# Fitting a nanobody to the acidic edge of a DUF3006 protein

This site, on a DUF3006 family protein from Planococcaceae, poses a mixed chemical problem. An exposed β-strand offers backbone hydrogen bonds and hydrophobic side chains, but it is flanked by carboxylates, which are costly to take out of water. All structures here are computed, and the effects on binding are predictions drawn from their interfaces rather than measurements.

Target: MRDTMTKYTIDRMEDGYYVLLDREDEEQEWLLPVTAVIGDVEEGDIVSVTVCETEENRTYELTRHEEERKAQEDYVRQLLEKLQKKNKKDV

Starting nanobody: QVQLQESGGGLVQAGESLRLSCAASGGTSSLKVMGWFRQAPGKEREFVASIRLSDGRRYAMDFVKGRFTISRDNSKNTLYLQMNSLKPEDTAVYYCAASHSSSGYPLEEKYDYWGQGTQVTVSS

Folding the sequences together gives this model.
């Protein structure tokens, strides 16, 4: 954890778990029990995870990264615009 | 009828590794998900990890991050769980499970077939 803080996207909440996507391995979904999460987060948030573990408990402090979320939203919006333009020309 | 057979369990010391295998046989072509659960003495069975067979998407509880890795062979008939840096709290019976449904992976009621389990014991 010392070198680089891994960031995740909160993809959804399902069956009492947050489902997180590693931004570098989107084929792997990580499940965090909602009851063990500390932090105000919502679907679409880009977060970093700090694990707080005792002998009997494991909790997760989630920190939002607003600037990266906004940049990602802008990027996705631009891609969708390009795909819509291509689909019009292929009709 | 799908049948699942786990192997690879045993007694190890803390910090050591084990690799669990689950061989699936019978009518396996309709399976959508395979996964691992575990049950420690006196506790409810809990989800560990699973893999969707159509595209290899993996689902795992965060407590295994960096320690356990789920994988499968090219035939998709054998599921593996590589368990590294084992701790005494990992002591449990590990069950292989399979489902015809491609959703609901942490919920054990969504799995249609279960193996008999393999014991993993981690001593300090």

Numbering runs sequentially along each chain, not by an antibody scheme. In the starting model, binder residues 58 to 62, in CDR2 and the adjoining framework, pair their backbone with the target's Glu27, Glu29 and Leu31. CDR3 lies against the target's Asp15, Tyr17 and Leu31. Each mutant is built on the current lead, the best design so far.

## 1. Y59H+G104W

Binder Tyr59, in CDR2, rests against target Glu29, while Gly104, in CDR3, grazes target Asp15. According to the prediction, this mutant binds about as well as the starting design, which remains the lead.

His59 adds a hydrogen bond to Glu29, and Trp104 spreads over the target's Glu14, Asp15, Tyr17, Val19 and Leu31. Binder Arg58 loses some contact with target Gln28, which may offset these gains.

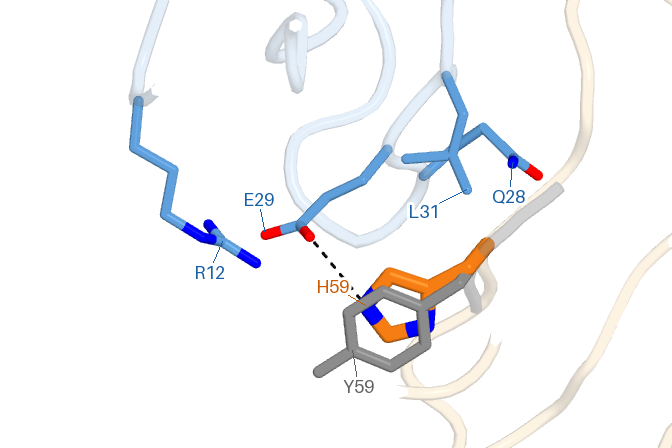
Y59H beside target Arg12, Gln28, Glu29 and Leu31, with the old side chain gray, the new one orange and target residues blue. These views use one predicted model apiece and draw its polar contacts as dashes; only those that persist from model to model count as bonds in the text.

## 2. R58N

Binder Arg58, in CDR2, takes part in the backbone pairing, forms a salt bridge with target Asp25 and hydrogen-bonds to target Gln28. The predicted verdict is weaker binding.

The mutant cannot be placed reliably on the target. Asparagine presumably lacks the reach and charge to engage the acidic loop.

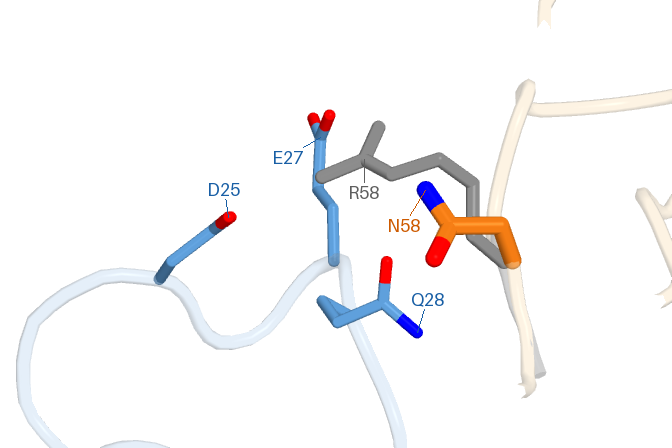
R58N overlaid on the lead's pose, near target Asp25, Glu27 and Gln28.

## 3. R57K+K110E

Binder Arg57, in CDR2, forms a salt bridge with target Glu29 and hydrogen-bonds to the backbone of target Glu26; Lys110, in CDR3, has no lasting contact. In the model, the pair amounts to a setback.

No dependable pose emerges. Lysine may be a poor substitute for the branched guanidinium, or the added negative charge may repel this acidic target.

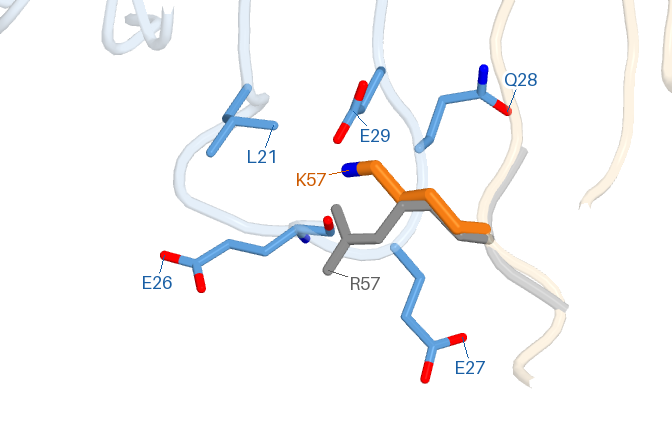
R57K overlaid on the lead's pose, near target Leu21 and Glu26 to Glu29.

## 4. R58K+Y59D

These mutations replace the binder's Arg58, partner of target Asp25, and Tyr59, which leans on target Glu29. Relative to the current lead, they lower predicted affinity.

The pose is uncertain. An aspartate beside Glu29 could be repulsive, but its effect cannot be separated from that of the lysine.

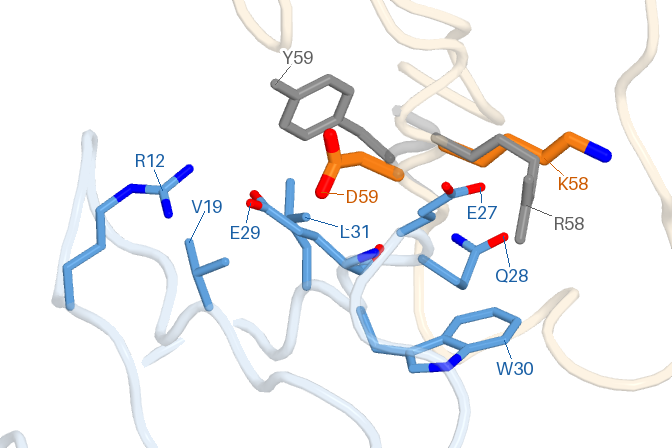
R58K+Y59D overlaid on the lead's pose, near target Arg12, Val19 and Glu27 to Leu31.

## 5. Y59V+P106A

Binder Tyr59 contacts target Glu29, and Pro106, in CDR3, sits on target Tyr17 and Leu31. The combination is predicted to be strongly favorable for binding and becomes the current lead.

Val59 touches both Glu29 and Leu31, while Ala106 keeps only Tyr17, and binder Arg58 loses a backbone hydrogen bond to target Gln28. A β-branched residue may suit the paired strand, or removing proline may let CDR3 settle; neither mutation is tested alone.

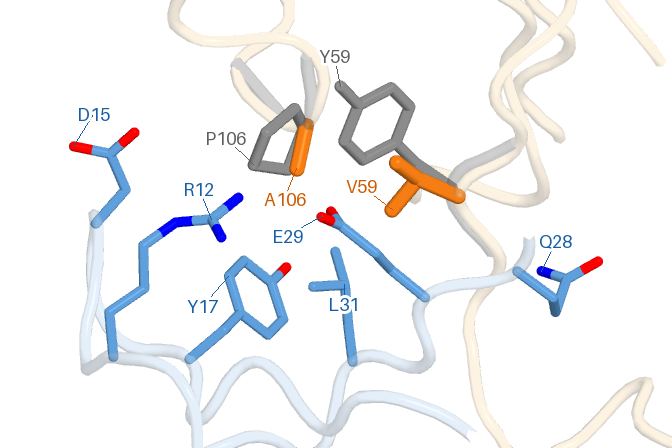
Y59V+P106A among target Asp15, Tyr17, Glu29 and Leu31.

## 6. R58M+G104A

Binder Arg58 holds target Asp25 and Gln28, while Gly104 just brushes target Glu14 and Asp15. According to the prediction, this mutant binds far worse than the current lead.

Met58 preserves the backbone pairing but loses the salt bridge, and Ala104 finds no steady partner. A salt bridge between binder Asp62 and the target's own Arg58 also disappears. Lost charge pairing is the likeliest explanation.

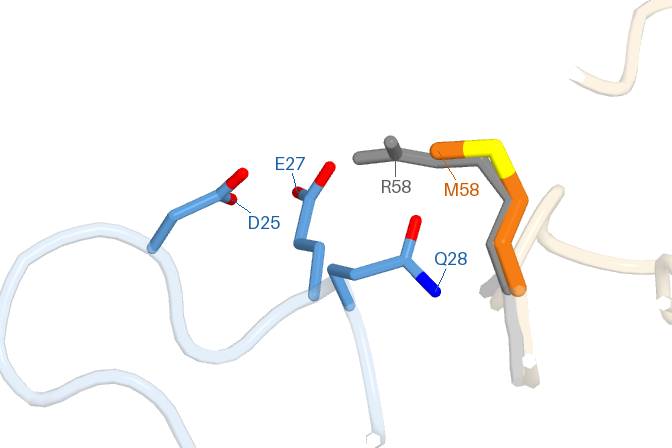
R58M beside target Asp25, Glu27 and Gln28.

## 7. G104N

Here binder Gly104, at the fringe of target Glu14 and Asp15, changes alone. Predicted binding holds steady, and the lead is unchanged.

Asn104 only skims Glu14, apparently adding nothing useful, and binder Arg58 stops packing against target Gln28.

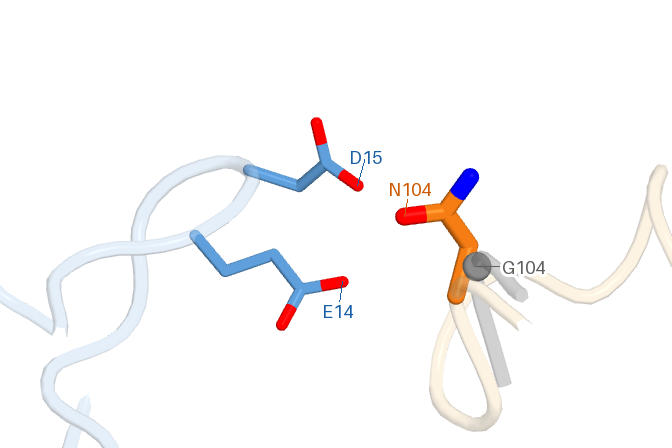
G104N beside target Glu14 and Asp15.

## 8. G104H

The same binder glycine, with its glancing approach to target Glu14 and Asp15, becomes histidine. The computed result is an improvement, and G104H is carried forward.

His104 lies against both acidic residues and hydrogen-bonds to each, while binder Arg58 gains contact with target Glu27. The imidazole probably helps by presenting hydrogen-bond donors on a compact ring that fits here.

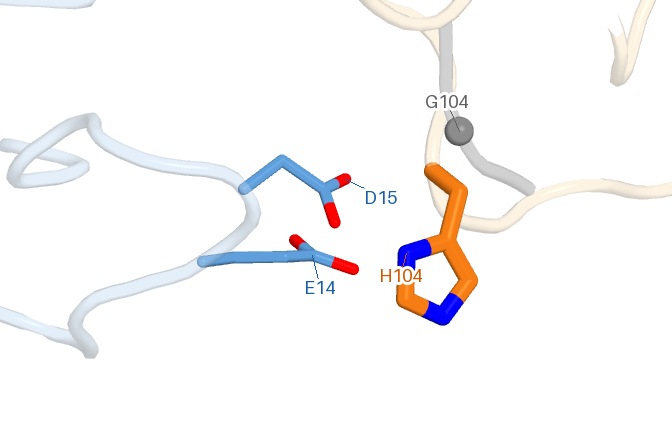
G104H beside target Glu14 and Asp15.

## 9. R58W+H104S

Binder Arg58 engages the target's Asp25 loop, and His104 engages target Glu14 and Asp15. Against the current lead, replacing both sharply lowers predicted affinity.

The model gives no trustworthy placement. Tryptophan lacks the charge and serine is short, so both polar attachments may suffer.

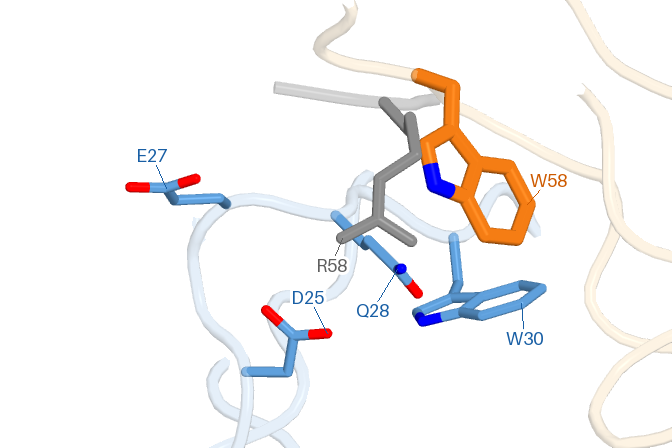
R58W with target Asp25, Glu27, Gln28 and Trp30.

## 10. S103L+Y105M

Neither Ser103 nor Tyr105, both in the binder's CDR3, touches the target consistently. The pair is predicted to be neutral for binding and is not kept.

The new side chains also find no partner. Binder His104 lets go of target Glu14, and binder Arg58 loses its packing against target Glu27, with no evident net cost.

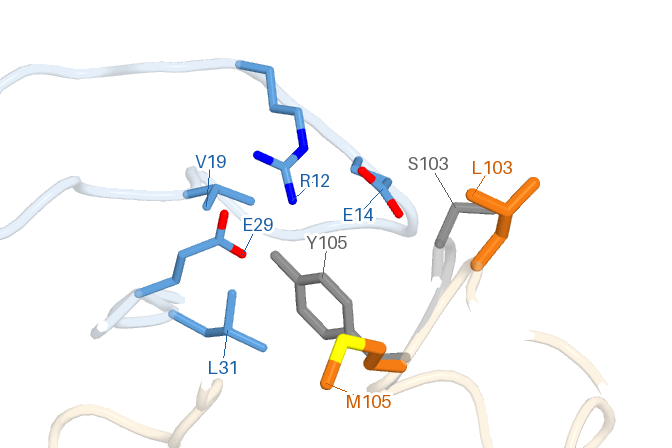
S103L+Y105M with target Arg12, Glu14, Val19, Glu29 and Leu31.

## 11. S103R+L107F

In the binder's CDR3, Ser103 is unengaged and Leu107 rests on target Asp15. The prediction has this mutant binding worse than the current lead.

Arg103 forms salt bridges with target Glu14 and Asp15, and Phe107 still contacts Asp15. However, binder His104 loses its hydrogen bonds to both, suggesting that the arginine competes for carboxylates that already have a partner.

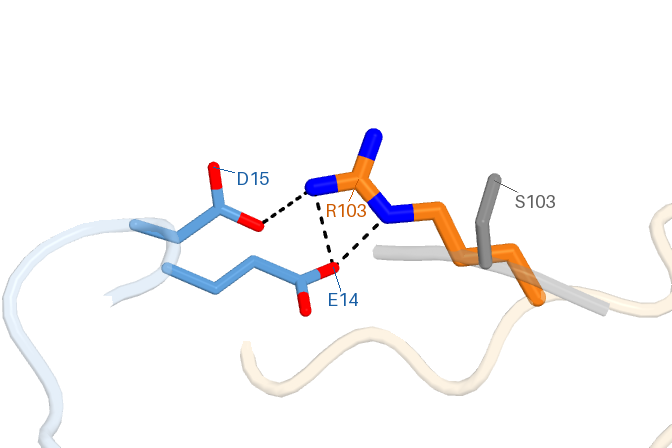
S103R beside target Glu14 and Asp15.

## 12. G56N

Binder Gly56, in CDR2, makes only marginal contact with target Glu27. The modelled verdict is essentially unchanged binding, so glycine stays.

Asn56 is just as peripheral, which probably explains the indifference.

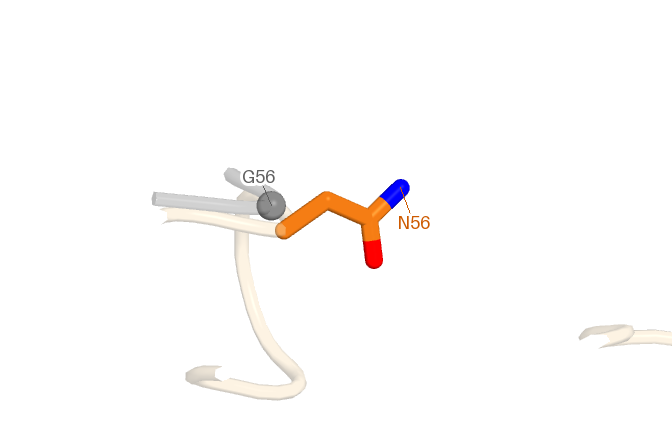
G56N, with no target residue close enough to be drawn.

## 13. V59T+Y105I

Binder Val59 lies against target Glu29 and Leu31, whereas Tyr105 has no stable contact. Together the mutations give a predicted improvement, and this mutant becomes the current lead.

Thr59 keeps valine's shape and packing and adds a hydrogen bond to Glu29. Ile105 stays unengaged, and binder His104 now holds target Glu14 only through its own backbone. The threonine hydroxyl is a plausible source of the gain, though an indirect effect of Ile105 is possible.

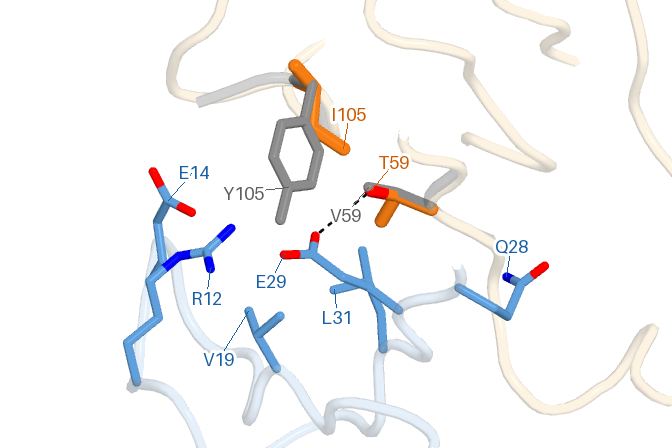
V59T+Y105I with target Arg12, Glu14, Glu29 and Leu31.

## 14. T59R+H104R

Binder Thr59 hydrogen-bonds to target Glu29, and His104 to target Glu14 and Asp15. With the current lead as the baseline, the two arginines greatly reduce expected affinity.

Yet Arg59 forms salt bridges with Glu14 and Glu29, and Arg104 with Asp15. Arg59 also comes close to the target's Arg12. That repulsion, with the cost of burying large charged groups, may outweigh the new pairings.

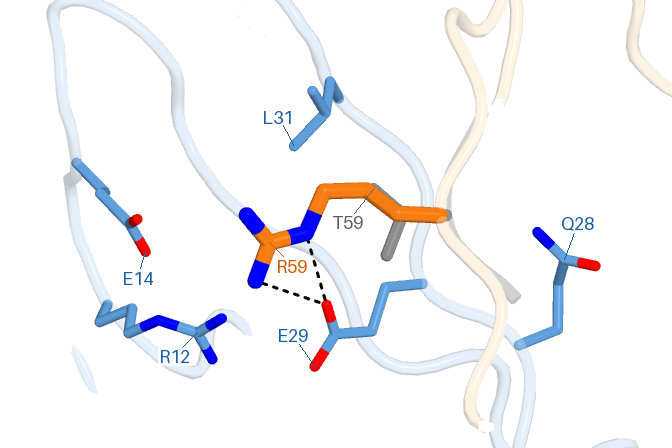
T59R among target Arg12, Glu14, Glu29 and Leu31.

## 15. R58D+S103D

In this lead, binder Arg58 bridges to both Asp25 and Glu27 of the target, and Ser103 grazes target Glu14. The two aspartates are predicted to be unfavorable for binding.

Asp58 retains only the backbone pairing, Asp103 remains marginal, and binder Phe63 loses contact with target Arg58. Both mutations put negative charge near acidic residues, which probably compounds the loss of the salt bridges.

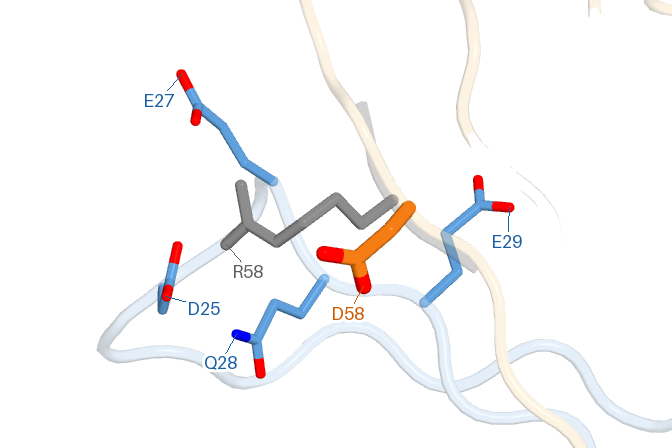
R58D beside target Asp25, Glu27, Gln28 and Glu29.

## 16. G56P+R57N

Binder Gly56 skims target Glu27, and Arg57 forms a salt bridge with target Glu29. According to the model, this mutant binds far more weakly than the current lead.

The nanobody shifts. Pro56 has no steady contact, Asn57 scarcely reaches Glu27, and binder Arg58 loses its salt bridges. Binder Arg52 takes over Glu29 but sits near target Arg12. Either the missing arginine or proline's backbone constraint could drive the rearrangement.

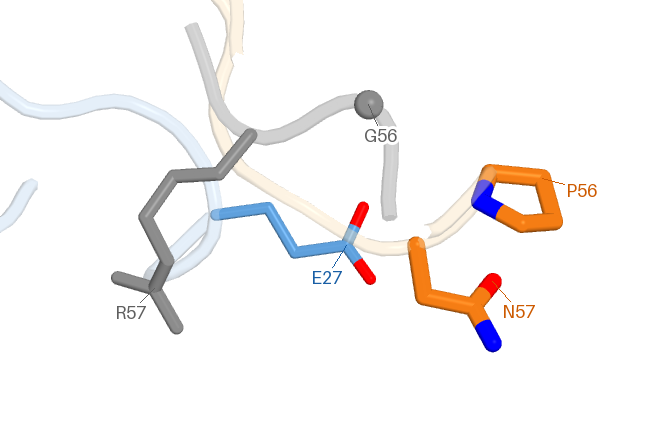
G56P+R57N near target Glu27, with the earlier binder overlaid on the mutant's pose.

## 17. R57Y+I105D

Binder Arg57 pairs with target Glu29, while Ile105 has no persistent partner. The computed verdict is much weaker binding.

There is no reliable pose to inspect. Losing the salt bridge while adding a carboxylate plausibly makes a poorer electrostatic match.

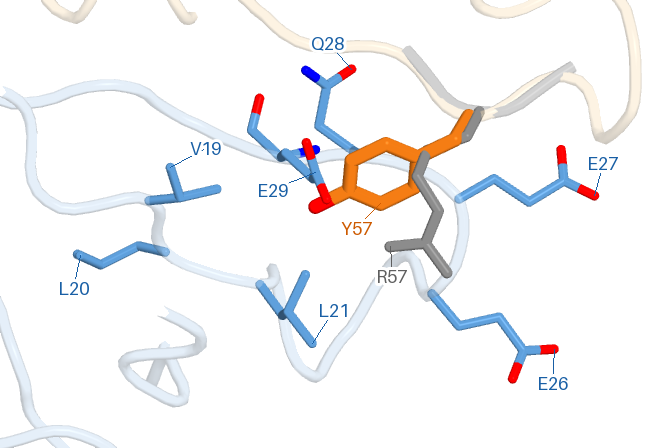
R57Y overlaid on the lead's pose, near target Val19 to Leu21 and Glu26 to Glu29.

## 18. R58V+H104N

Binder Arg58 pairs with target Asp25 and Glu27, and His104 hydrogen-bonds to target Glu14 and Asp15. The predicted result is a setback, and the lead stands.

Asn104 reproduces the histidine's contacts. Val58 keeps the backbone pairing and touches target Gln28 but forms no salt bridges, making it the likelier cause.

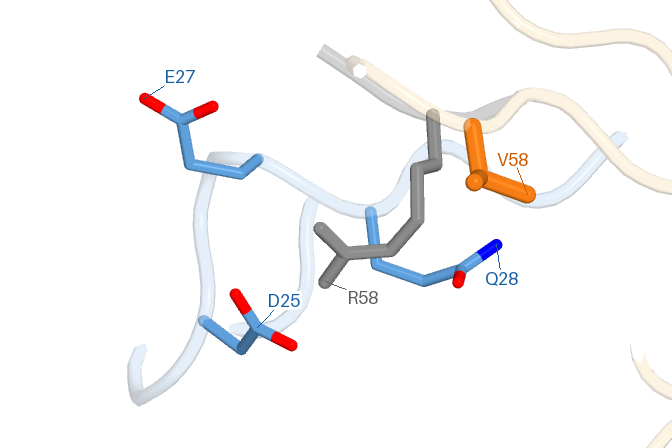
R58V beside target Asp25, Glu27 and Gln28.

## What this target wants from a binder

The best design is mutant 13, which carries Y59T+G104H+Y105I+P106A relative to the start. It is predicted to bind far better than the starting nanobody, with a confidently modelled interface.

Final nanobody: QVQLQESGGGLVQAGESLRLSCAASGGTSSLKVMGWFRQAPGKEREFVASIRLSDGRRTAMDFVKGRFTISRDNSKNTLYLQMNSLKPEDTAVYYCAASHSSSHIALEEKYDYWGQGTQVTVSS

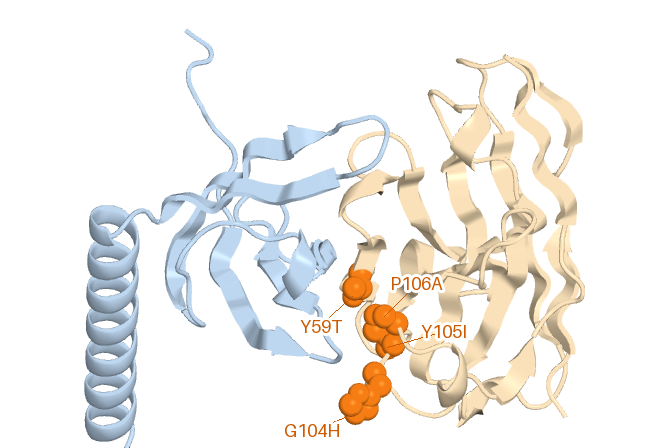
The whole final complex, with the target pale blue, the binder pale orange and side chains that differ from the start as orange spheres.

The predictions favor a binder that pairs its backbone with the target's Glu27 to Leu31 segment. Framework residues, none of them varied here, support this arrangement: binder Phe47, Ala60, Met61 and Lys65 cover the target's Tyr17, Trp30, Leu31 and Pro33, while binder Asp62 and Phe63 meet target Arg58.

In CDR2, the models prefer arginine at binder position 57, facing target Glu29, and at 58, facing target Asp25 and Glu27. Every mutant that replaces either fares worse, although only R58N isolates the effect. Position 59 appears to suit a small β-branched residue, particularly threonine, which reaches target Leu31 and hydrogen-bonds to Glu29.

In CDR3, the predictions favor histidine at 104, beside target Glu14 and Asp15. Binder Ala106, resting on target Tyr17, and Ile105 both accompany gains, but their individual contributions are unresolved.

The models also argue against adding carboxylates near this acidic surface, and against adding positive charge indiscriminately. Arginine at binder position 59 approaches target Arg12, and at 103 it seems to displace His104. Both mutants gain salt bridges and still lose predicted affinity, so a new charge has to be judged by its neighbors and by the contacts it disturbs.